The starting design was a 123-residue nanobody directed at RelE, the cytotoxic translational repressor of a Rickettsia toxin-antitoxin system.

Target sequence: MKEIILEKRIIKILDRYPENHQRKIKNKILALINNSVTNGSKLLVGYHDFYRCDIGEYRIIYCFNETTIYVILVGKGNDSEGYKLLKNIF

Starting binder: QVQLQESGGGLVQAGGSLRLSCTTSGRTSSIQIMSWFRQAPGEEREFVGAIMVGLGTTYYADSVKGRFTISRDNAKNTFYLQMNSLKTEDTAVYYCAAQDFEGRLSPKRADYWGQGTQVTVSS

The two are predicted to dock like this:
Amino acid sequence: MKEIILEKRIIKILDRYPENHQRKIKNKILALINNSVTNGSKLLVGYHDFYRCDIGEYRIIYCFNETTIYVILVGKGNDSEGYKLLKNIF
Amino acid sequence: QVQLQESGGGLVQAGGSLRLSCTTSGRTSSIQIMSWFRQAPGEEREFVGAIMVGLGTTYYADSVKGRFTISRDNAKNTFYLQMNSLKTEDTAVYYCAAQDFEGRLSPKRADYWGQGTQVTVSS
């Protein structure tokens, strides 16, 4: 049973979204505890350790090991914005 | 703030059943995980089980798996622990617990605690 790590900035980003969207995003994130690669999960192009999953207009970028899931980004937009943010982090 | 209140504890014979209730109030829409813990005298508090509120997925400690079931009342802010095939080793104070969407999420963690309800299983 994995645990999920979220930075405070992720929580603050979610707080800006409509509450029904927040609920959907939170449920999608929590589902990763049971299955870290969901039906809609994809490896990010150019990053072999990072996954993307989608819920409506939102994108969740994460990585994981056997015990822990790290949520890196949550946001709207296309994959290129996610790649830019990952490049700045690493 | 979230407030939690357990009820339904009592004395029961080994092999019997008991259902505990946990009523939540306050900022209940923020709760993501509801959990049950127990503590016997002189022991550390131990995880019993959890339910993910939005997903309905449940988790159980090995010592109670197959005997205990967590459920929720869809119409109310109430969660249940159904305890079947009770053993004397199940004697403890049982705590309802809750977890917000915070920086570290795990079924075995809790942010808010109830006051506890005594369950005594006699032989």

Nothing here was measured: all structures and effects on binding were computed predictions. Residues are numbered sequentially along each chain, not by an antibody scheme.

The binder's CDR3 ran alongside a target strand, where G103 and L105 formed backbone hydrogen bonds with target L6 and I4, respectively, and R104 made a salt bridge with target E3. From the same loop, F101 reached among target L6, L14, K26, I29 and L30. In CDR2, M52, L55 and Y59 covered a helical stretch of the target from N27 to N34.

Each mutant was made from, and compared with, the best design so far, called the incumbent.

## Mutant 1: F101Q

F101Q put a polar amide in place of the CDR3 ring that lay against target L6, L14, K26, I29 and L30. The mutant was predicted to stick to the target far worse than the starting design. No reliable bound structure emerged, probably because glutamine was a poor match for this largely hydrophobic patch.

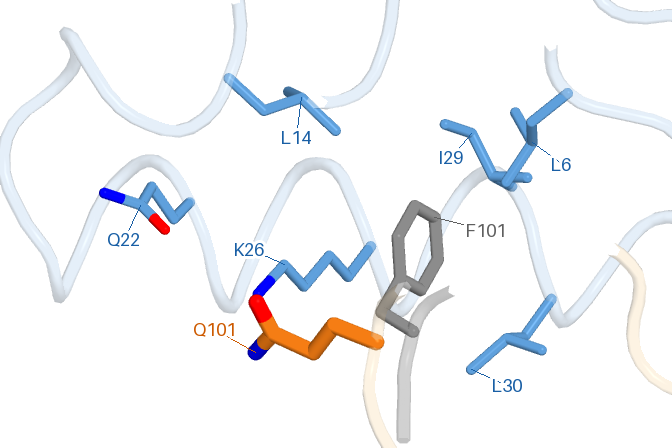
F101Q laid onto the earlier design's pose, with the old side chain gray, the new one orange, and target residues including L6, L14, I29 and L30 blue. Throughout, dashed lines are the polar contacts of just the one model drawn; some don't hold up in repeat predictions, and the text doesn't count them.

## Mutant 2: I33V and K108F

I33V shortened a CDR1 residue that grazed target L30, and K108F replaced a CDR3 lysine resting on target M1. Modelled with the target, this variant appeared a far weaker binder. Its placement was uncertain, and neither substitution could be blamed individually.

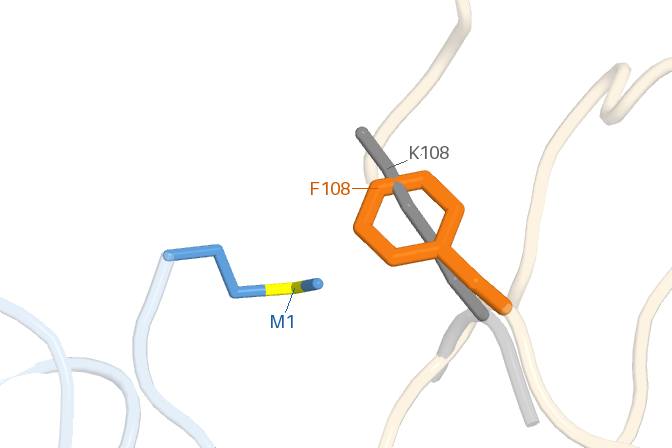
The binder's K108F substitution beside target M1.

## Mutant 3: G103S

G103S added a small hydroxyl-bearing side chain where the CDR3 backbone paired with target L6. The mutant was predicted to engage the target far more tightly, and it became the incumbent. Serine kept the pairing and added a hydrogen bond to the backbone of target L6, while binder L105 shifted its packing from target L6 to I4. The added bond may have helped, although it did not persist in later models. Serine, being less flexible than glycine, may also have steadied the loop.

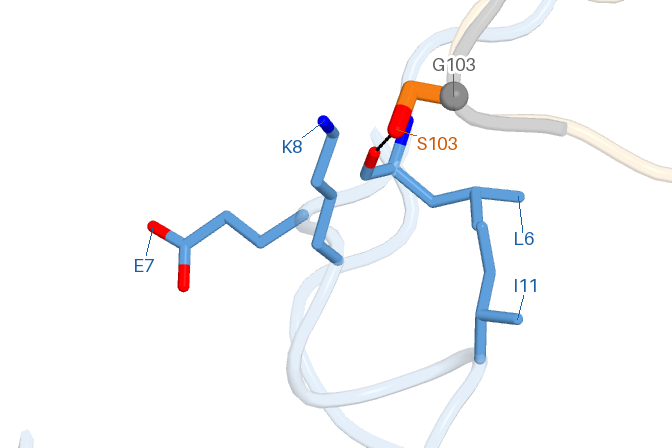
G103S with target L6, E7, K8 and I11.

## Mutant 4: Y59N

Y59N replaced a CDR2 tyrosine that, in the incumbent, lay against target M1, I33 and N34 and hydrogen-bonded to the last of these. So edited, the nanobody was expected to bind less strongly. Asparagine still touched target M1 and bonded to N34, but the other packing disappeared, as did the added bond from binder S103. The ring's bulk therefore seemed to contribute something that hydrogen bonding could not replace.

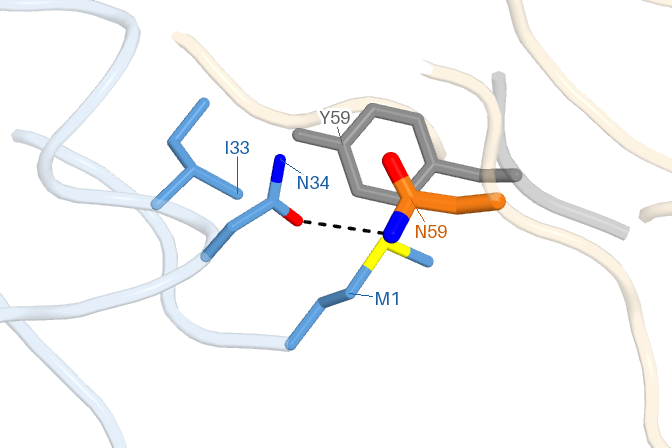
Y59N with target M1, I33 and N34.

## Mutant 5: Q32Y and M52L

Q32Y changed a CDR1 glutamine touching target L30, and M52L a CDR2 methionine touching target L30 and I33. The binder's computed hold on the target was stronger, so both were carried forward with G103S. Tyrosine spread across target R23, K26 and L30, while leucine kept methionine's partners. Binder I33 settled against target L30, and binder F101 traded target L14 for I11. A ring lying along the aliphatic stems of arginine and lysine was a plausible source of the gain, but the two substitutions were not tested separately.

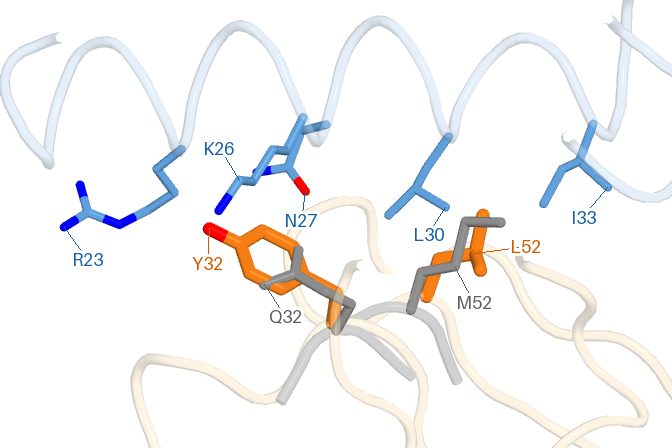
Q32Y and M52L with target R23, K26, N27, L30 and I33.

## Mutant 6: L52A and L105Y

L52A trimmed the CDR2 leucine on target L30 and I33, while L105Y enlarged the CDR3 leucine nestled among target I4, L6 and L30. Afterwards, the predicted affinity was far lower. The complex could not be modelled with confidence. Alanine may have left a gap, tyrosine may have crowded its site, or both.

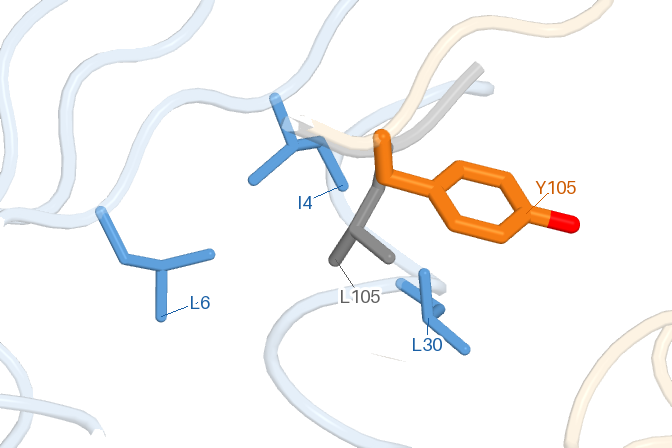
L105Y with target I4, L6 and L30.

## Mutant 7: E102P and S103D

In CDR3, E102P altered a residue that only brushed target L6 and I11, and S103D replaced the serine paired with target L6. The resulting binder was predicted to stick far worse than the incumbent. The backbone pairing survived, but binder L52, Y59 and L105 lost packing against target L30, N34 and L6, respectively, although binder R104 gained some against target E3. Proline's rigidity or the relocated negative charge may have shifted how the binder sat.

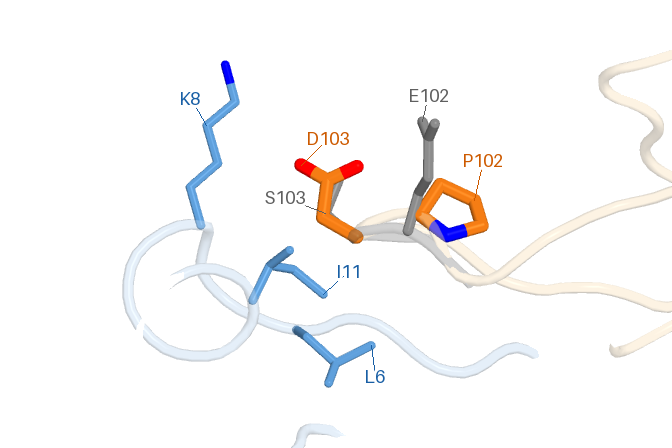
E102P and S103D with target L6, K8 and I11.

## Mutant 8: I33F and G54T

I33F enlarged the CDR1 residue now resting on target L30, and G54T gave a branched side chain to a CDR2 glycine skimming target N27. In the modelled complex, this variant seemed a much weaker binder. It had no dependable pose, perhaps because one or both positions lacked room for the added bulk.

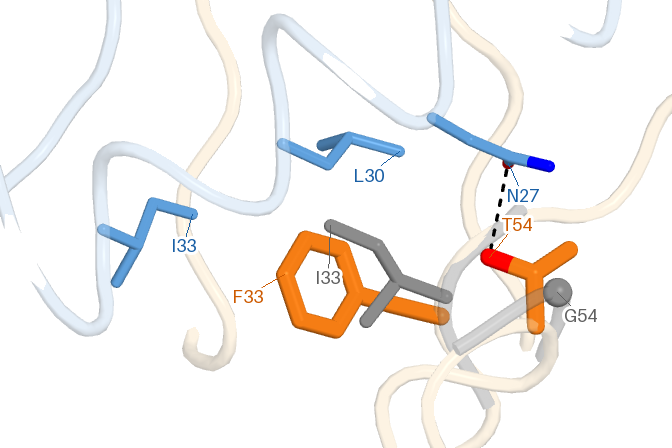
Binder substitutions I33F and G54T with target N27, L30 and I33.

## Mutant 9: L105F

L105F placed a ring at the CDR3 position that contacted target I4, L6 and L30. The mutant was computed to engage the target far less tightly than the incumbent. Phenylalanine kept the backbone bond and packing with target I4, but met target M1 and I33 instead of L6 and L30, and binder F101 lost contact with target I11. Hydrophobicity was apparently not enough, and the ring was probably the wrong shape for leucine's site.

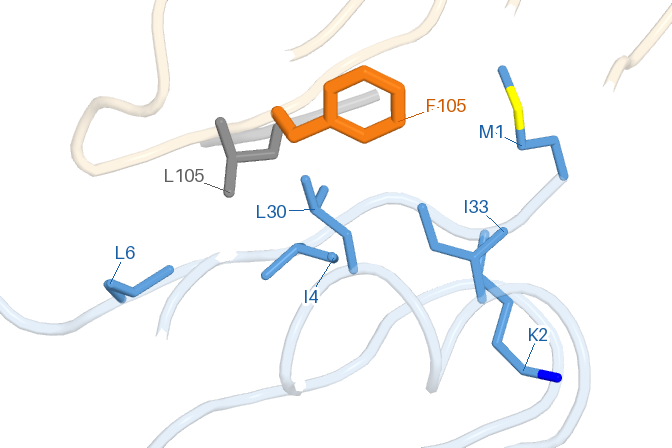
L105F with target M1, I4, L6, L30 and I33.

## Mutant 10: F101P

F101P exchanged the CDR3 phenylalanine, now against target L6, I11, K26, I29 and L30, for proline. With this substitution, the nanobody was expected to bind far less strongly. No convincing arrangement was found. Proline presumably could not span the patch, and it may also have bent the loop.

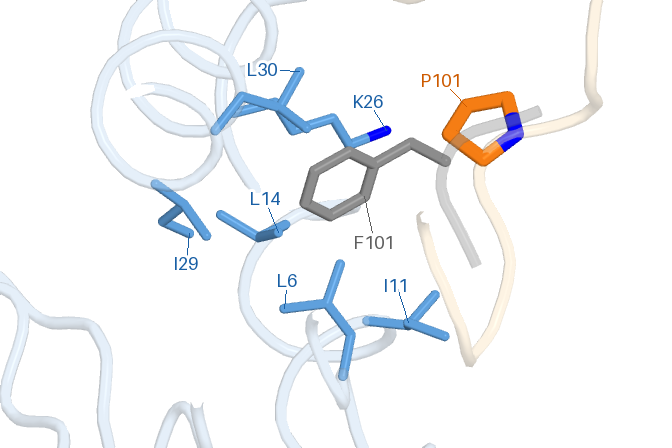
F101P with target L6, I11, L14, K26, I29 and L30.

## Mutant 11: R104I and L105F

R104I replaced the CDR3 arginine that bridged to target E3 and leaned on I5, while L105F again changed the leucine on target I4, L6 and L30. The predicted hold on the target was far weaker. The binder could not be placed reliably. Because L105F had been very damaging alone, the result said little about the salt bridge.

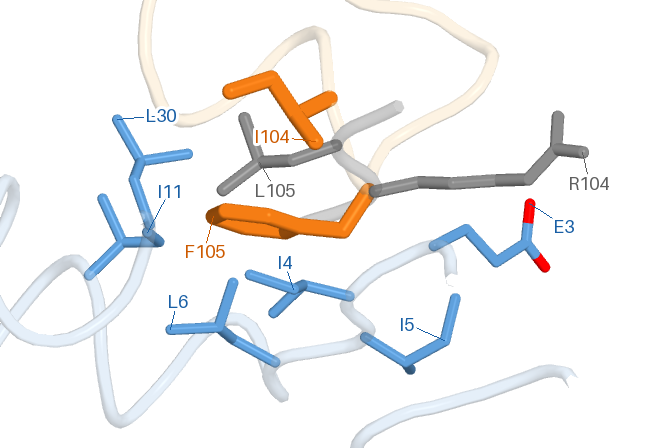
R104I and L105F laid onto the earlier design's pose, with target E3, I4, I5, L6 and L30.

## Mutant 12: Y32Q and R104N

Y32Q restored glutamine where the CDR1 tyrosine covered target R23, K26 and L30, and R104N neutralized the CDR3 partner of target E3. After these substitutions, the computed affinity was lower. Glutamine only grazed target K26 and L30, and asparagine kept contact with target I5 but made no salt bridge. Binder I33 also lost its packing on target L30. The reduced helix coverage, the missing charge pair or both could have been responsible.

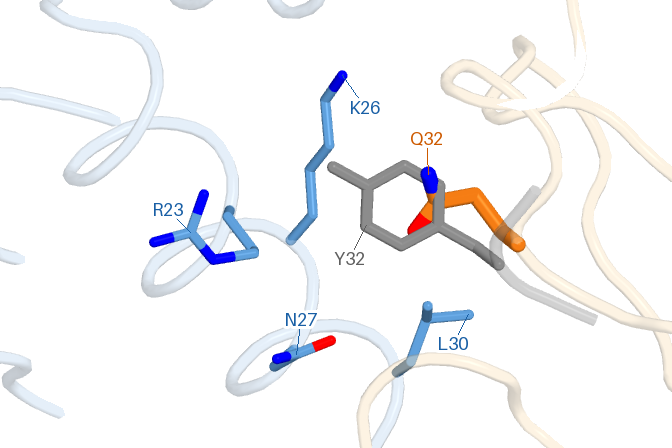
Y32Q with target R23, K26, N27 and L30.

## Mutant 13: D100T and E102T

D100T and E102T replaced two acidic CDR3 residues, the first without a steady target contact and the second just brushing target L6 and I11. The binder bearing both was predicted to stick better, and it became the incumbent. The contacts did not explain this: neither threonine gained a partner, and binder L105 lost packing on target I4 and L6. Threonine's preference for an extended backbone may have helped shape the loop.

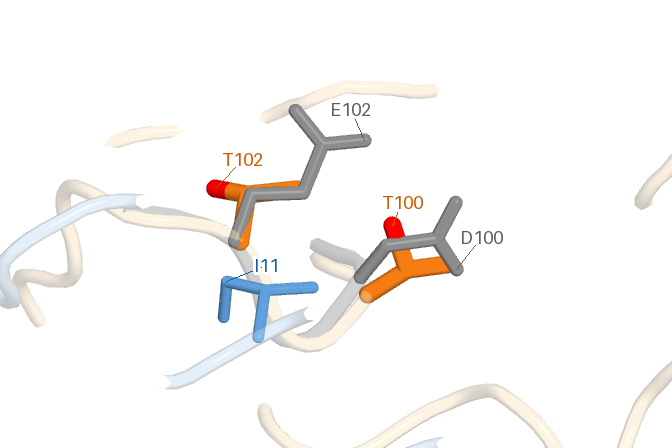
D100T and E102T with target I11.

## Mutant 14: F101P and L105F

F101P replaced the CDR3 ring spanning target L6, I11, K26, I29 and L30, and L105F the nearby leucine on target L30. Modelled in complex, the variant looked far weaker than the new incumbent. It yielded no trustworthy pose, in keeping with the harm each substitution had done alone.

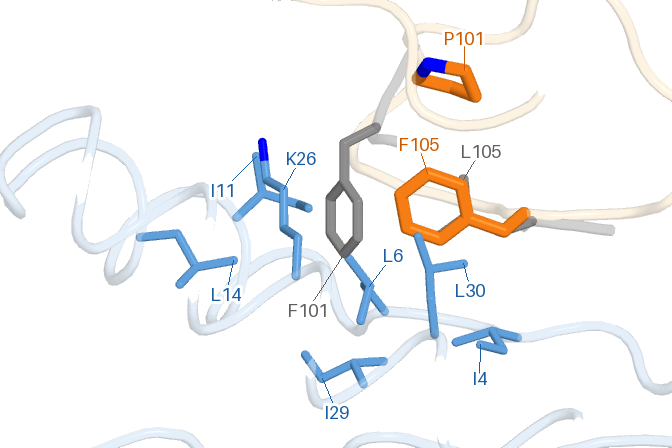
F101P and L105F with target I4, L6, I11, I29 and L30.

## Mutant 15: Y59T and F101M

Y59T removed the CDR2 ring lying on target M1, I33 and N34, while F101M put a flexible chain into the patch around target L6, I29 and L30. The mutant was predicted to engage the target much less tightly. Its bound geometry remained uncertain. Methionine may have filled the patch less well than a flat ring, but the change at binder position 59 could also have been responsible.

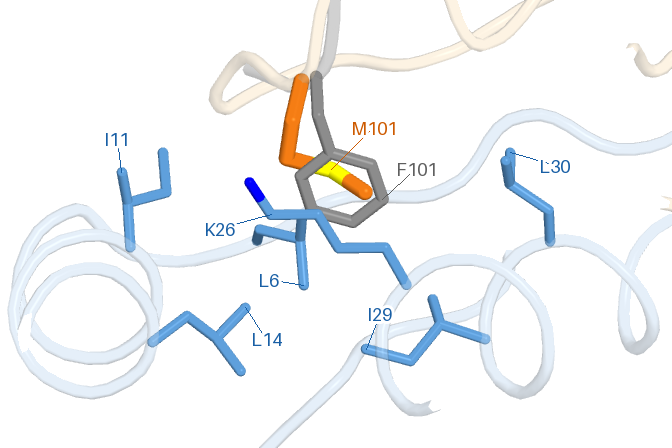
F101M with target L6, I11, L14, K26, I29 and L30.

## Mutant 16: L55F and Y59D

In CDR2, L55F enlarged the leucine on target N27, L30 and A31, and Y59D replaced the tyrosine on target M1, I33 and N34. Edited this way, the nanobody was expected to bind far less strongly. Phenylalanine missed target L30, and aspartate retained only target M1, with no hydrogen bond to N34. Binder L52, P107 and K108 also lost contacts, while L52 and L105 gained others, suggesting that the pair disturbed the fit well beyond their own sites.

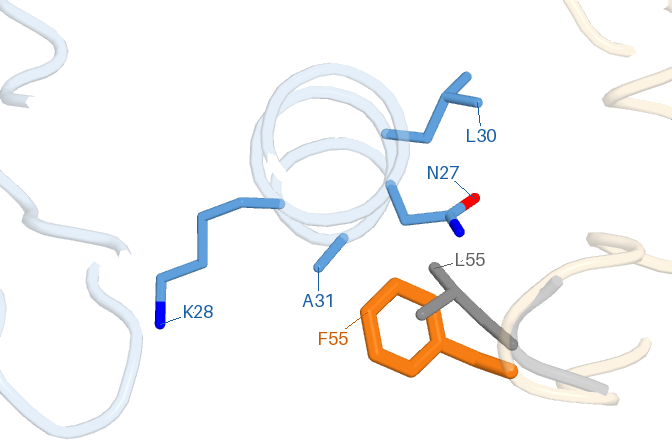
L55F with target N27, K28, L30 and A31.

## Mutant 17: G54A

G54A added a methyl group to the CDR2 glycine skimming target N27. The modelled hold on the target was essentially unchanged, and the incumbent was kept. Alanine likewise only grazed target N27, although binder Y32 gained contact with that residue. This peripheral position seemed to tolerate a small side chain without profiting from it.

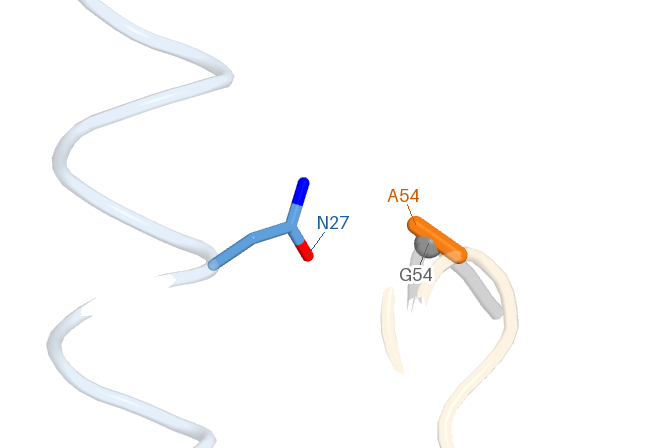
G54A beside target N27.

## The final design and what the target favored

The best design was mutant 13, which carried Q32Y, M52L, D100T, E102T and G103S and was predicted to bind far better than the start, with a confidently modelled interface.

Final binder: QVQLQESGGGLVQAGGSLRLSCTTSGRTSSIYIMSWFRQAPGEEREFVGAILVGLGTTYYADSVKGRFTISRDNAKNTFYLQMNSLKTEDTAVYYCAAQTFTSRLSPKRADYWGQGTQVTVSS

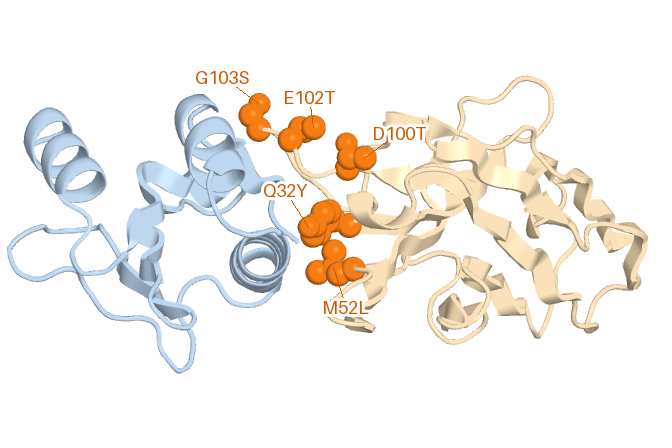
The final complex, with the target pale blue, the binder pale orange and the side chains that differ from the start as orange spheres.

The predictions favored a binder that paired its CDR3 backbone, at positions 103 and 105, with target L6 and I4 while covering the hydrophobic surface around target L30. In that loop they preferred phenylalanine at 101, serine over glycine at 103 and leucine at 105. Arginine at 104 complemented target E3, although its contribution was never isolated, and threonines at 100 and 102 were jointly preferred to acids.

Along the target helix, the favored binder had tyrosine at 59 for both packing and a hydrogen bond. Paired substitutions also supported tyrosine at 32 and aliphatic residues at 33, 52 and 55, while position 54 accepted glycine or alanine. The changes to avoid, by these predictions, were removing the rings at binder positions 59 and 101 and introducing one at 105.